# Nanobody substitutions against a Bacillota transposon-transfer assisting protein

The nanobody covered a largely hydrophobic surface of the transposon-transfer assisting protein from Bacillota, made up of an N-terminal helix, neighboring helices and loops, and the C-terminal tail. All structures and binding changes were computed, and none was checked by measurement.

Target sequence: MDFTGEEKILMMLYSPGDRPGLYQALGEMRGQLEHDEKELRALTDRVMEKLEQMTDEDFDQLDLYPDI

Starting nanobody: DVQLVESGGGLVQPGGSLRLSCAASGFTSRILLMGWFRQAPGKEREFIGAIAVRNGRTYYAVSEKGRFTISRDNSKNTLYLQMNSLRPEDTAVYYCAAATRIPSGLSLEEFYDYWGQGTLVTVSS

This is the structural model for those sequences.
Amino acid sequence: MDFTGEEKILMMLYSPGDRPGLYQALGEMRGQLEHDEKELRALTDRVMEKLEQMTDEDFDQLDLYPDI
Amino acid sequence: DVQLVESGGGLVQPGGSLRLSCAASGFTSRILLMGWFRQAPGKEREFIGAIAVRNGRTYYAVSEKGRFTISRDNSKNTLYLQMNSLRPEDTAVYYCAAATRIPSGLSLEEFYDYWGQGTLVTVSS
């Protein structure tokens, strides 16, 4: 599963350390977005869809960028 | 919208410790990431590390050797940098920075959209 740089940054900012927790955190944030935050909503939806398509083991092997 | 004010800088002896603070005010609920940078005279600004506000995770520059620790007090919107085993080469102006959006660019400066004015740390040999 490949993630873009923006997608990795979003995951890094919200991940509690596991795939189910990240999915939940993103869902909570998505529900609080203002109407005009369409780009962030779309980015969040892409990441949540990719998270659904991967295993917990695949997620645990991701190396989120450390130098942001 | 967001204002950052660093404090705690000063003169310290080699081997000493110092804790810097960065008070955030304004629209602080939108802050996603807070970071520390430093700039010695005549050098490029150098990334030290950052903390993601939502999950509390810290990230440090690859060159960081574990002498510095980043933490944040959520109740006070205050970012901290604990510096130990200070050396003369740590002499620099230290800056607090915040990111309030996910950047589309790749530059560290573009990622952080608010910056403090800096606090001077001098480590005298």

Numbering runs sequentially along each chain rather than following an antibody scheme. Residues belong to the nanobody unless marked as the target's.

## 1. Leu33 to Ile and Ala52 to Trp

Leu33 in CDR1 and Ala52 in CDR2 both rested against target Leu13, and Leu33 also reached target Ile68. What the pair of substitutions produced was weaker predicted binding. No reliable pose emerged; tryptophan may have crowded the helix, but its effect was not isolated.

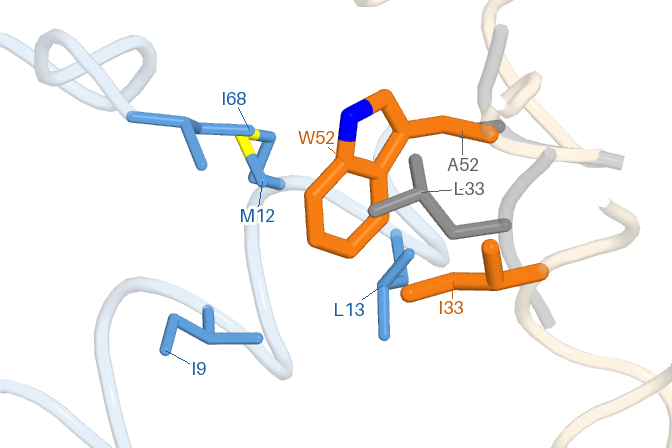
Leu33 to Ile and Ala52 to Trp, with old side chains gray, new ones orange, and target Ile9, Met12, Leu13 and Ile68 blue. Each close-up shows one of several predicted models, with close polar atoms joined by dashes; a bond that most other predictions lack is treated as absent in the text.

## 2. Leu33 to His and Arg54 to Ala

Leu33 touched target Leu13 and Ile68, while Arg54 in CDR2 lay against target Tyr14 and formed a salt bridge with target Glu28. This mutant's predicted engagement with the target faded. Its placement was uncertain, though polar histidine may have suited the hydrophobic patch poorly.

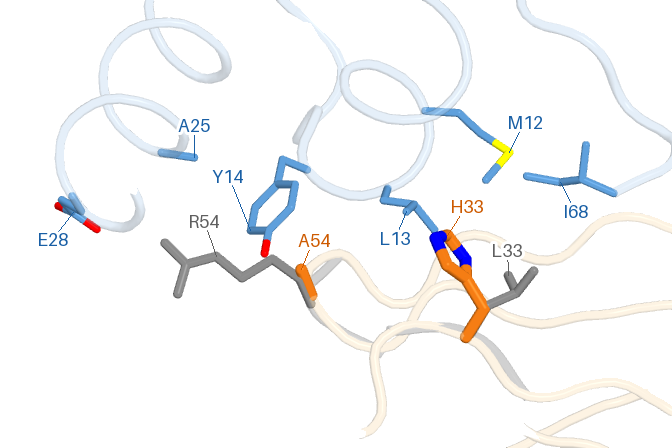
Leu33 to His and Arg54 to Ala, overlaid on the earlier pose near target Leu13, Tyr14, Glu28 and Ile68.

## 3. Tyr59 to Leu

Tyr59 in CDR2 packed against target Met12 and hydrogen-bonded to its backbone. Leucine weakened the computed affinity. The model gave no dependable pose, but a leucine side chain cannot make that bond.

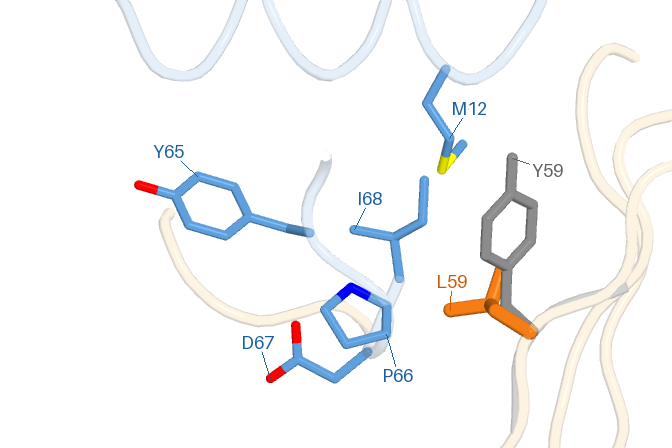
Tyr59 to Leu, overlaid on the earlier pose near target Met12, Tyr65 and Pro66.

## 4. Arg57 to Asn and Pro103 to Leu

Arg57 in CDR2 grazed target Ser15, Pro16 and Gly17, and Pro103 in CDR3 grazed target Glu6. With both substitutions, the modelled complex seemed far more tightly bound, and this mutant replaced the start as the best design so far.

Asn57 only brushed target Ser15, and Leu103 target Glu6 and Ile9. Nearby, Ile102 gained target Leu13 and Ser104 gained target Gly5, while Arg54 lost its salt bridge and Phe47 and Tyr112 left target Ile68. Removing proline may have let CDR3 settle onto the helix, although neither substitution was tried alone.

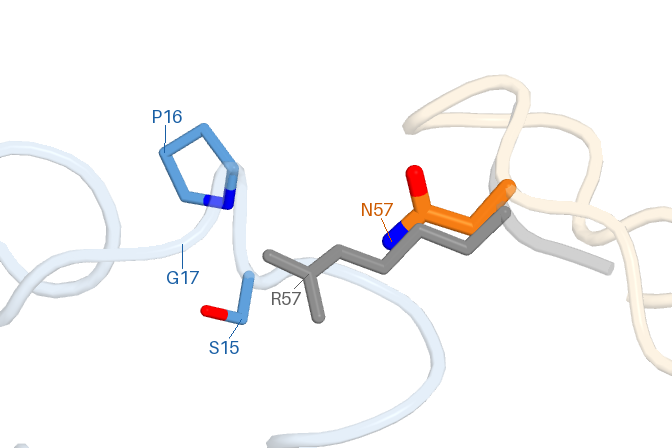
Arg57 to Asn beside target Ser15, Pro16 and Gly17.

## 5. Gly105 to Ser

Gly105 in CDR3 had no stable contact with the target. The computed effect of serine on binding was unfavorable. Serine made no lasting contact either; Phe47 regained target Ile68 and Tyr59 lost target Pro66. These shifts did not clearly explain the result.

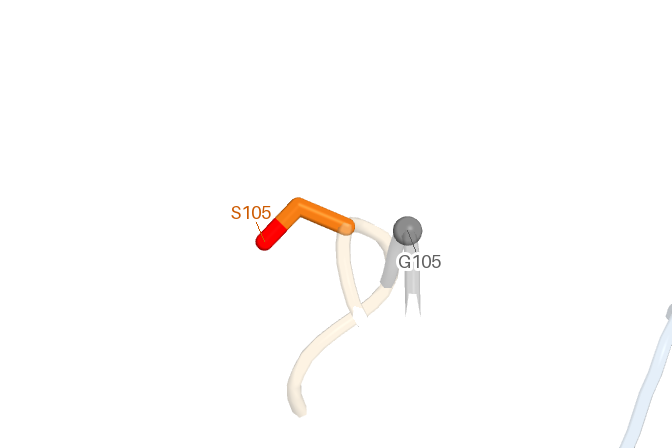
Gly105 to Ser, with no target residue close enough to draw.

## 6. Tyr59 to Leu

In the best design so far, Tyr59 bonded to the target's Met12 backbone and lay against target Met12 and Pro66. Introducing leucine was predicted to lower binding sharply. The mutant could not be placed reliably, and losing the hydroxyl and ring was a plausible cause.

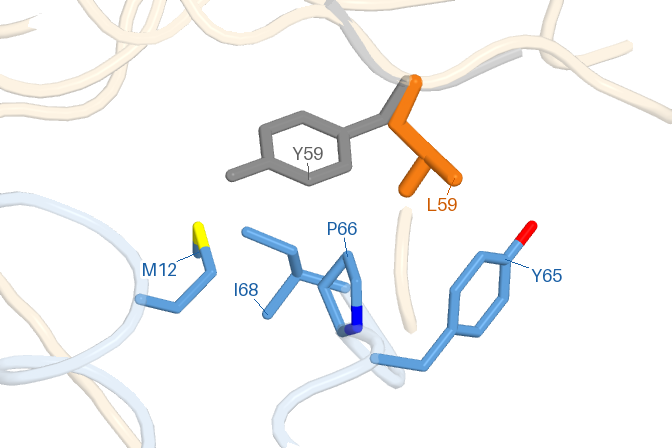
Tyr59 to Leu, overlaid on the earlier pose near target Met12, Pro66 and Ile68.

## 7. Asn55 to Glu and Tyr59 to Glu

Asn55 in CDR2 hydrogen-bonded to the target backbone at Met12, Leu13 and Ser15, alongside Tyr59's bond to target Met12. The two glutamates produced much weaker predicted binding. No trustworthy pose resulted. Charged glutamate cannot donate hydrogen bonds, so it probably matched the backbone carbonyls badly.

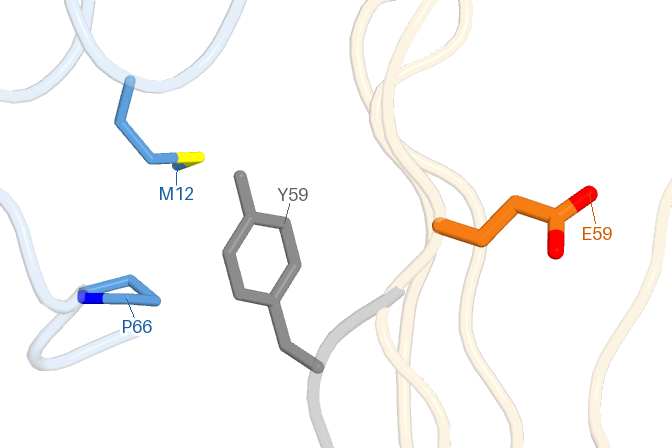
Tyr59 to Glu, overlaid on the earlier pose near target Met12 and Pro66.

## 8. Leu108 to Tyr

Leu108 in CDR3 contacted target Ile68. The mutant's predicted engagement remained about steady, and leucine was kept. Tyrosine reached target Asp67 as well, and Asn57 bonded to the target's Ser15 backbone. Extra contact at a possibly mobile chain end may have been worth little.

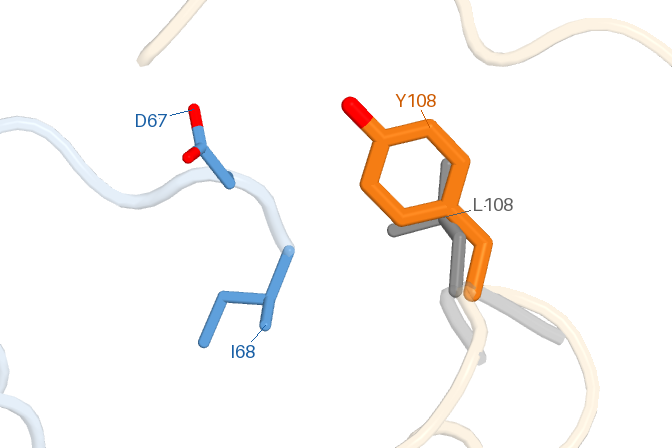
Leu108 to Tyr beside target Asp67 and Ile68.

## 9. Arg54 to Ala

Arg54, now without its salt bridge, still leaned on target Tyr14. Alanine improved the computed affinity and was carried forward. It kept the same contact, so the gain may have come from shedding a flexible, unpaired charge.

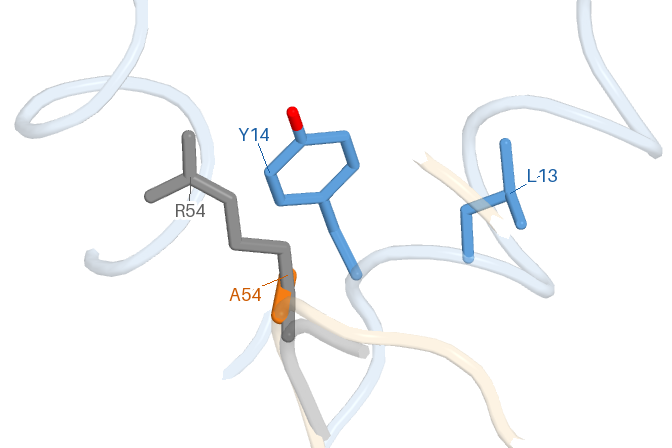
Arg54 to Ala beside target Leu13 and Tyr14.

## 10. Tyr112 to Asn

Tyr112 in CDR3 no longer touched the target consistently. With asparagine, the modelled complex seemed far more loosely bound. Asn112 made no steady contact either, but Ile102 lost target Leu43 and Ser104 lost target Gly5, while Leu108 gained target Met12 and Glu109 gained target Ile68. The ring may have been supporting the shape of CDR3.

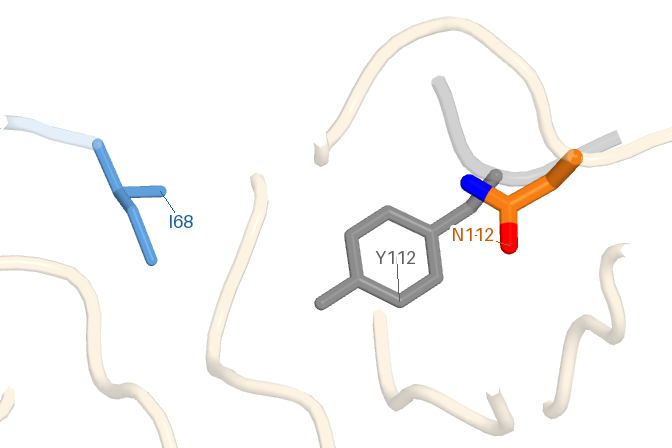
Tyr112 to Asn near target Ile68.

## 11. Tyr59 to Leu

With Ala54 in place, Tyr59 retained its backbone bond and its packing against target Met12 and Pro66. The computed effect of leucine on binding was strongly unfavorable. Leu59 touched target Lys8 and Met12 without the hydrogen bond, the pose shifted, and Ala54 and Asn55 left target Tyr14. Tyrosine probably held CDR2 in register.

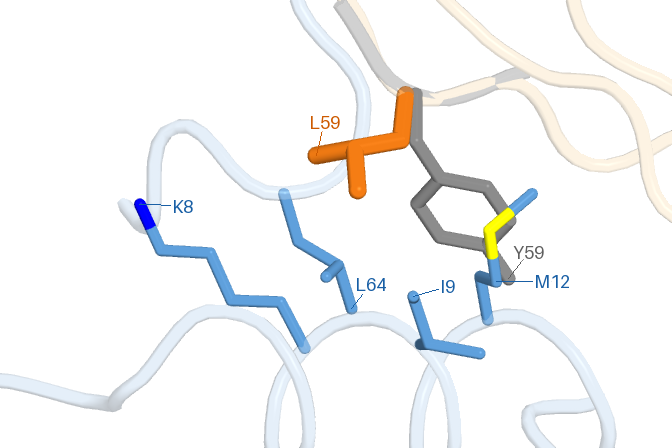
Tyr59 to Leu near target Lys8 and Met12, with the old binder overlaid on the new pose.

## 12. Phe111 to Asp

Phe111 in CDR3 sat against target Ile9. Introducing aspartate was predicted to leave binding roughly intact, and it was not adopted. Asp111 had no stable contact and Ile102 also lost target Ile9. New contacts, including a hydrogen bond from Arg30 to the target's Gln32 backbone, may have compensated.

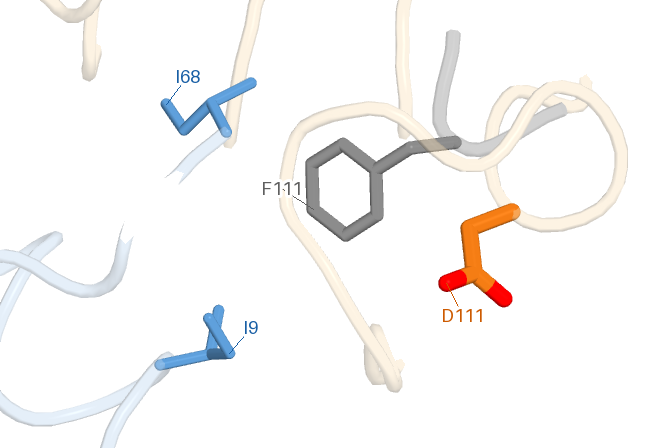
Phe111 to Asp near target Ile9 and Ile68.

## 13. Ala50 to Leu and Asn55 to Phe

In CDR2, Ala50 had no steady contact, whereas Asn55 made its backbone bonds and touched target Tyr14 and Ser15. Together the substitutions produced weaker predicted binding. Leu50 reached target Pro66, Phe55 met target Tyr14, Pro16 and Ala25, and the Tyr60 backbone bonded to target Tyr65. These gains perhaps failed to repay asparagine's lost hydrogen bonds, though Leu50 could also have been responsible.

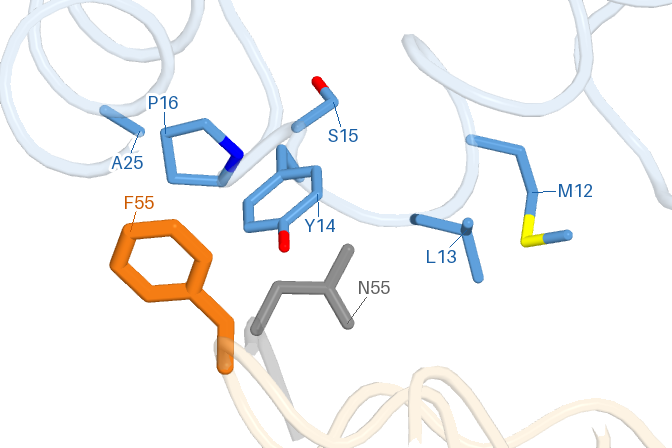
Asn55 to Phe among target Met12, Tyr14, Ser15, Pro16 and Ala25.

## 14. Gly105 to Ser and Glu109 to Pro

Neither CDR3 residue contacted the target steadily. The mutant's predicted engagement intensified, and both substitutions were kept. The new residues also lacked stable contacts; Arg30 bonded to the target's Gln32 backbone, while Leu32 and Leu33 left target Leu13 and Asn55 stopped packing against target Ser15. Because serine alone had been unfavorable in an earlier background, proline was the likelier contributor, perhaps by stiffening the loop or removing a negative charge near an acidic target.

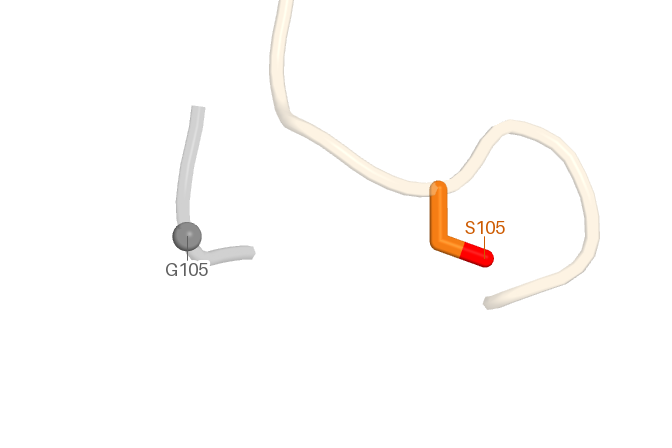
Gly105 to Ser, with the old binder overlaid on the new pose and no target residue close enough to draw.

## 15. Ser104 to Trp and Leu106 to Ala

In CDR3, Ser104 touched target Gly5, and Leu106 spanned target Ile9 and Ile68. With both replaced, the modelled complex seemed more loosely bound. Trp104 found no additional partner, and Ala106 only skimmed target Ile9, Met12 and Ile68. Lost leucine packing was a plausible cause, but tryptophan's bulk could not be excluded.

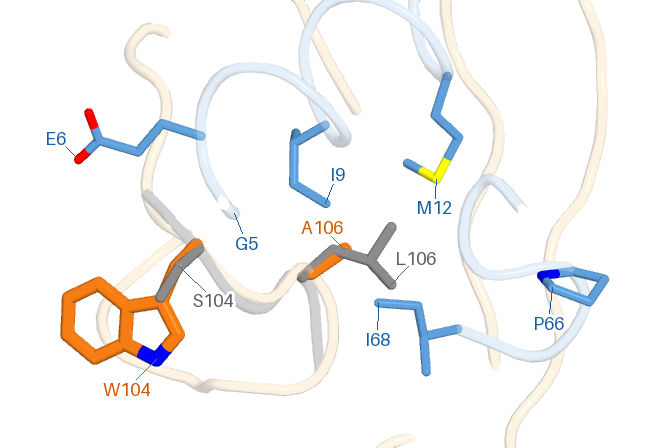
Ser104 to Trp and Leu106 to Ala near target Gly5, Ile9 and Ile68.

## 16. Ala54 to Ser and Asn57 to Arg

Ala54 rested on target Tyr14, and Asn57 brushed target Met12 and Ser15. Introducing the pair was predicted to leave binding about the same, and neither was retained. Ser54 kept target Tyr14, Arg57 reached target Tyr65, and Ile102 lost target Leu13. Tolerance of the restored arginine hinted, without proving it, that Leu103 mattered more in mutant 4.

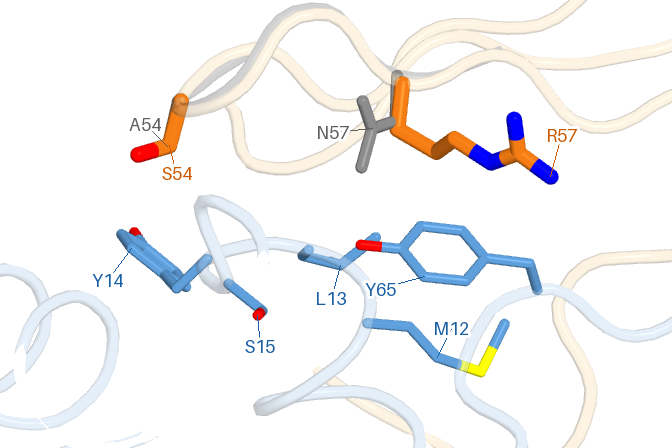
Ala54 to Ser and Asn57 to Arg near target Tyr14, Ser15 and Tyr65.

## 17. Ala54 to Trp

Ala54's partner was again target Tyr14. Tryptophan left the computed affinity essentially as it was, so alanine stayed. The ring additionally reached target Ala25, Glu28, Met29 and Gln32. There was apparently room for bulk, but covering this partly polar patch may have offered little.

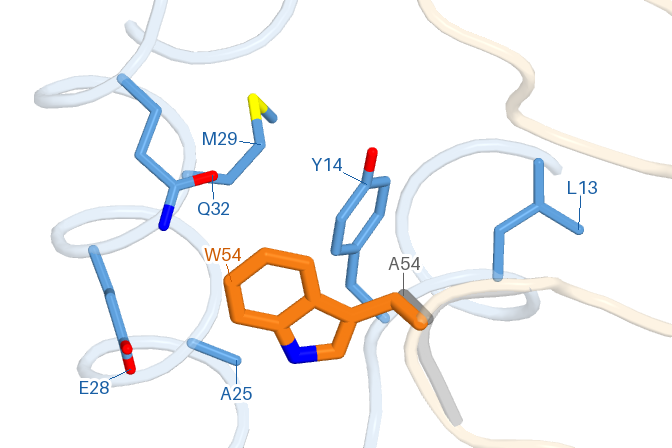
Ala54 to Trp beside target Tyr14, Ala25, Glu28, Met29 and Gln32.

## 18. Ile102 to Met

Ile102 in CDR3 nestled among target Glu6, Ile9, Leu10, Leu13 and Leu43. Methionine produced weaker predicted binding. It gained target Leu40 but lost target Glu6 and Leu13, and Ser104 and Phe111 lost their helix contacts. The branched, less flexible isoleucine probably fitted this pocket better.

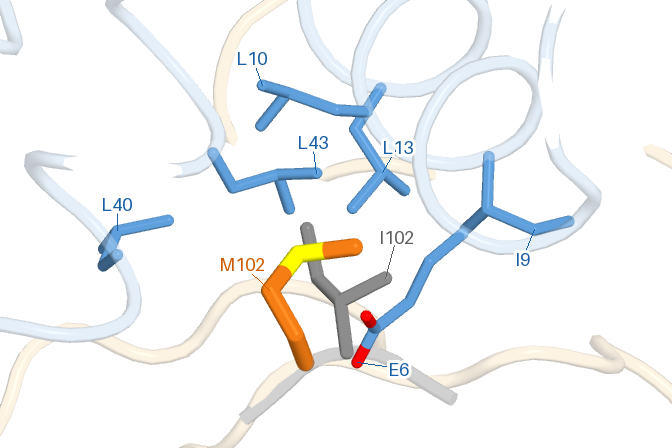
Ile102 to Met among target Glu6, Ile9, Leu10, Leu13, Leu40 and Leu43.

## The final design and what the target favored

Mutant 14 was the best overall, with far better predicted binding than the start. It carried Arg54 to Ala, Arg57 to Asn, Pro103 to Leu, Gly105 to Ser and Glu109 to Pro.

Final sequence: DVQLVESGGGLVQPGGSLRLSCAASGFTSRILLMGWFRQAPGKEREFIGAIAVANGNTYYAVSEKGRFTISRDNSKNTLYLQMNSLRPEDTAVYYCAAATRILSSLSLPEFYDYWGQGTLVTVSS

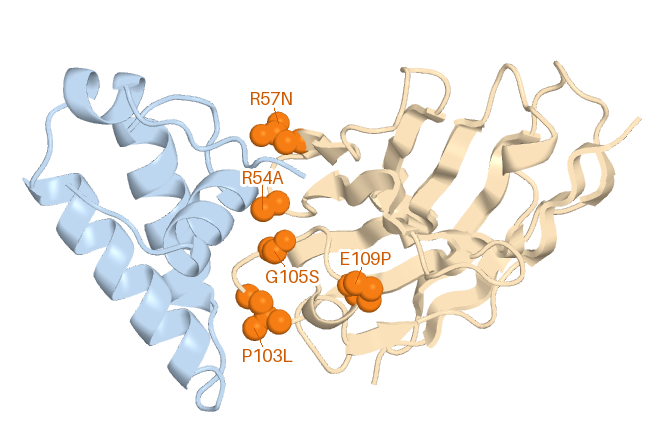
The final complex, with the target pale blue, the binder pale orange, and side chains that differ from the start as orange spheres.

The predictions favored hydrogen-bond donors in CDR2: Asn55 facing the target backbone at Met12, Leu13 and Ser15, and Tyr59 both bonding to and packing against target Met12. In CDR3 they favored branched hydrophobic side chains, with Ile102 in the target's leucine-rich pocket and probably Leu106 between target Ile9 and Ile68. Loop shape also appeared to matter, through Tyr112 and possibly Leu103 and Pro109.

Alanine sufficed at position 54 and was preferred to arginine, while larger rings at 54 or 108 added no predicted benefit. The predictions argued against methionine at 102, asparagine at 112, and hydrophobic or acidic replacements for the CDR2 donors, most consistently leucine at 59.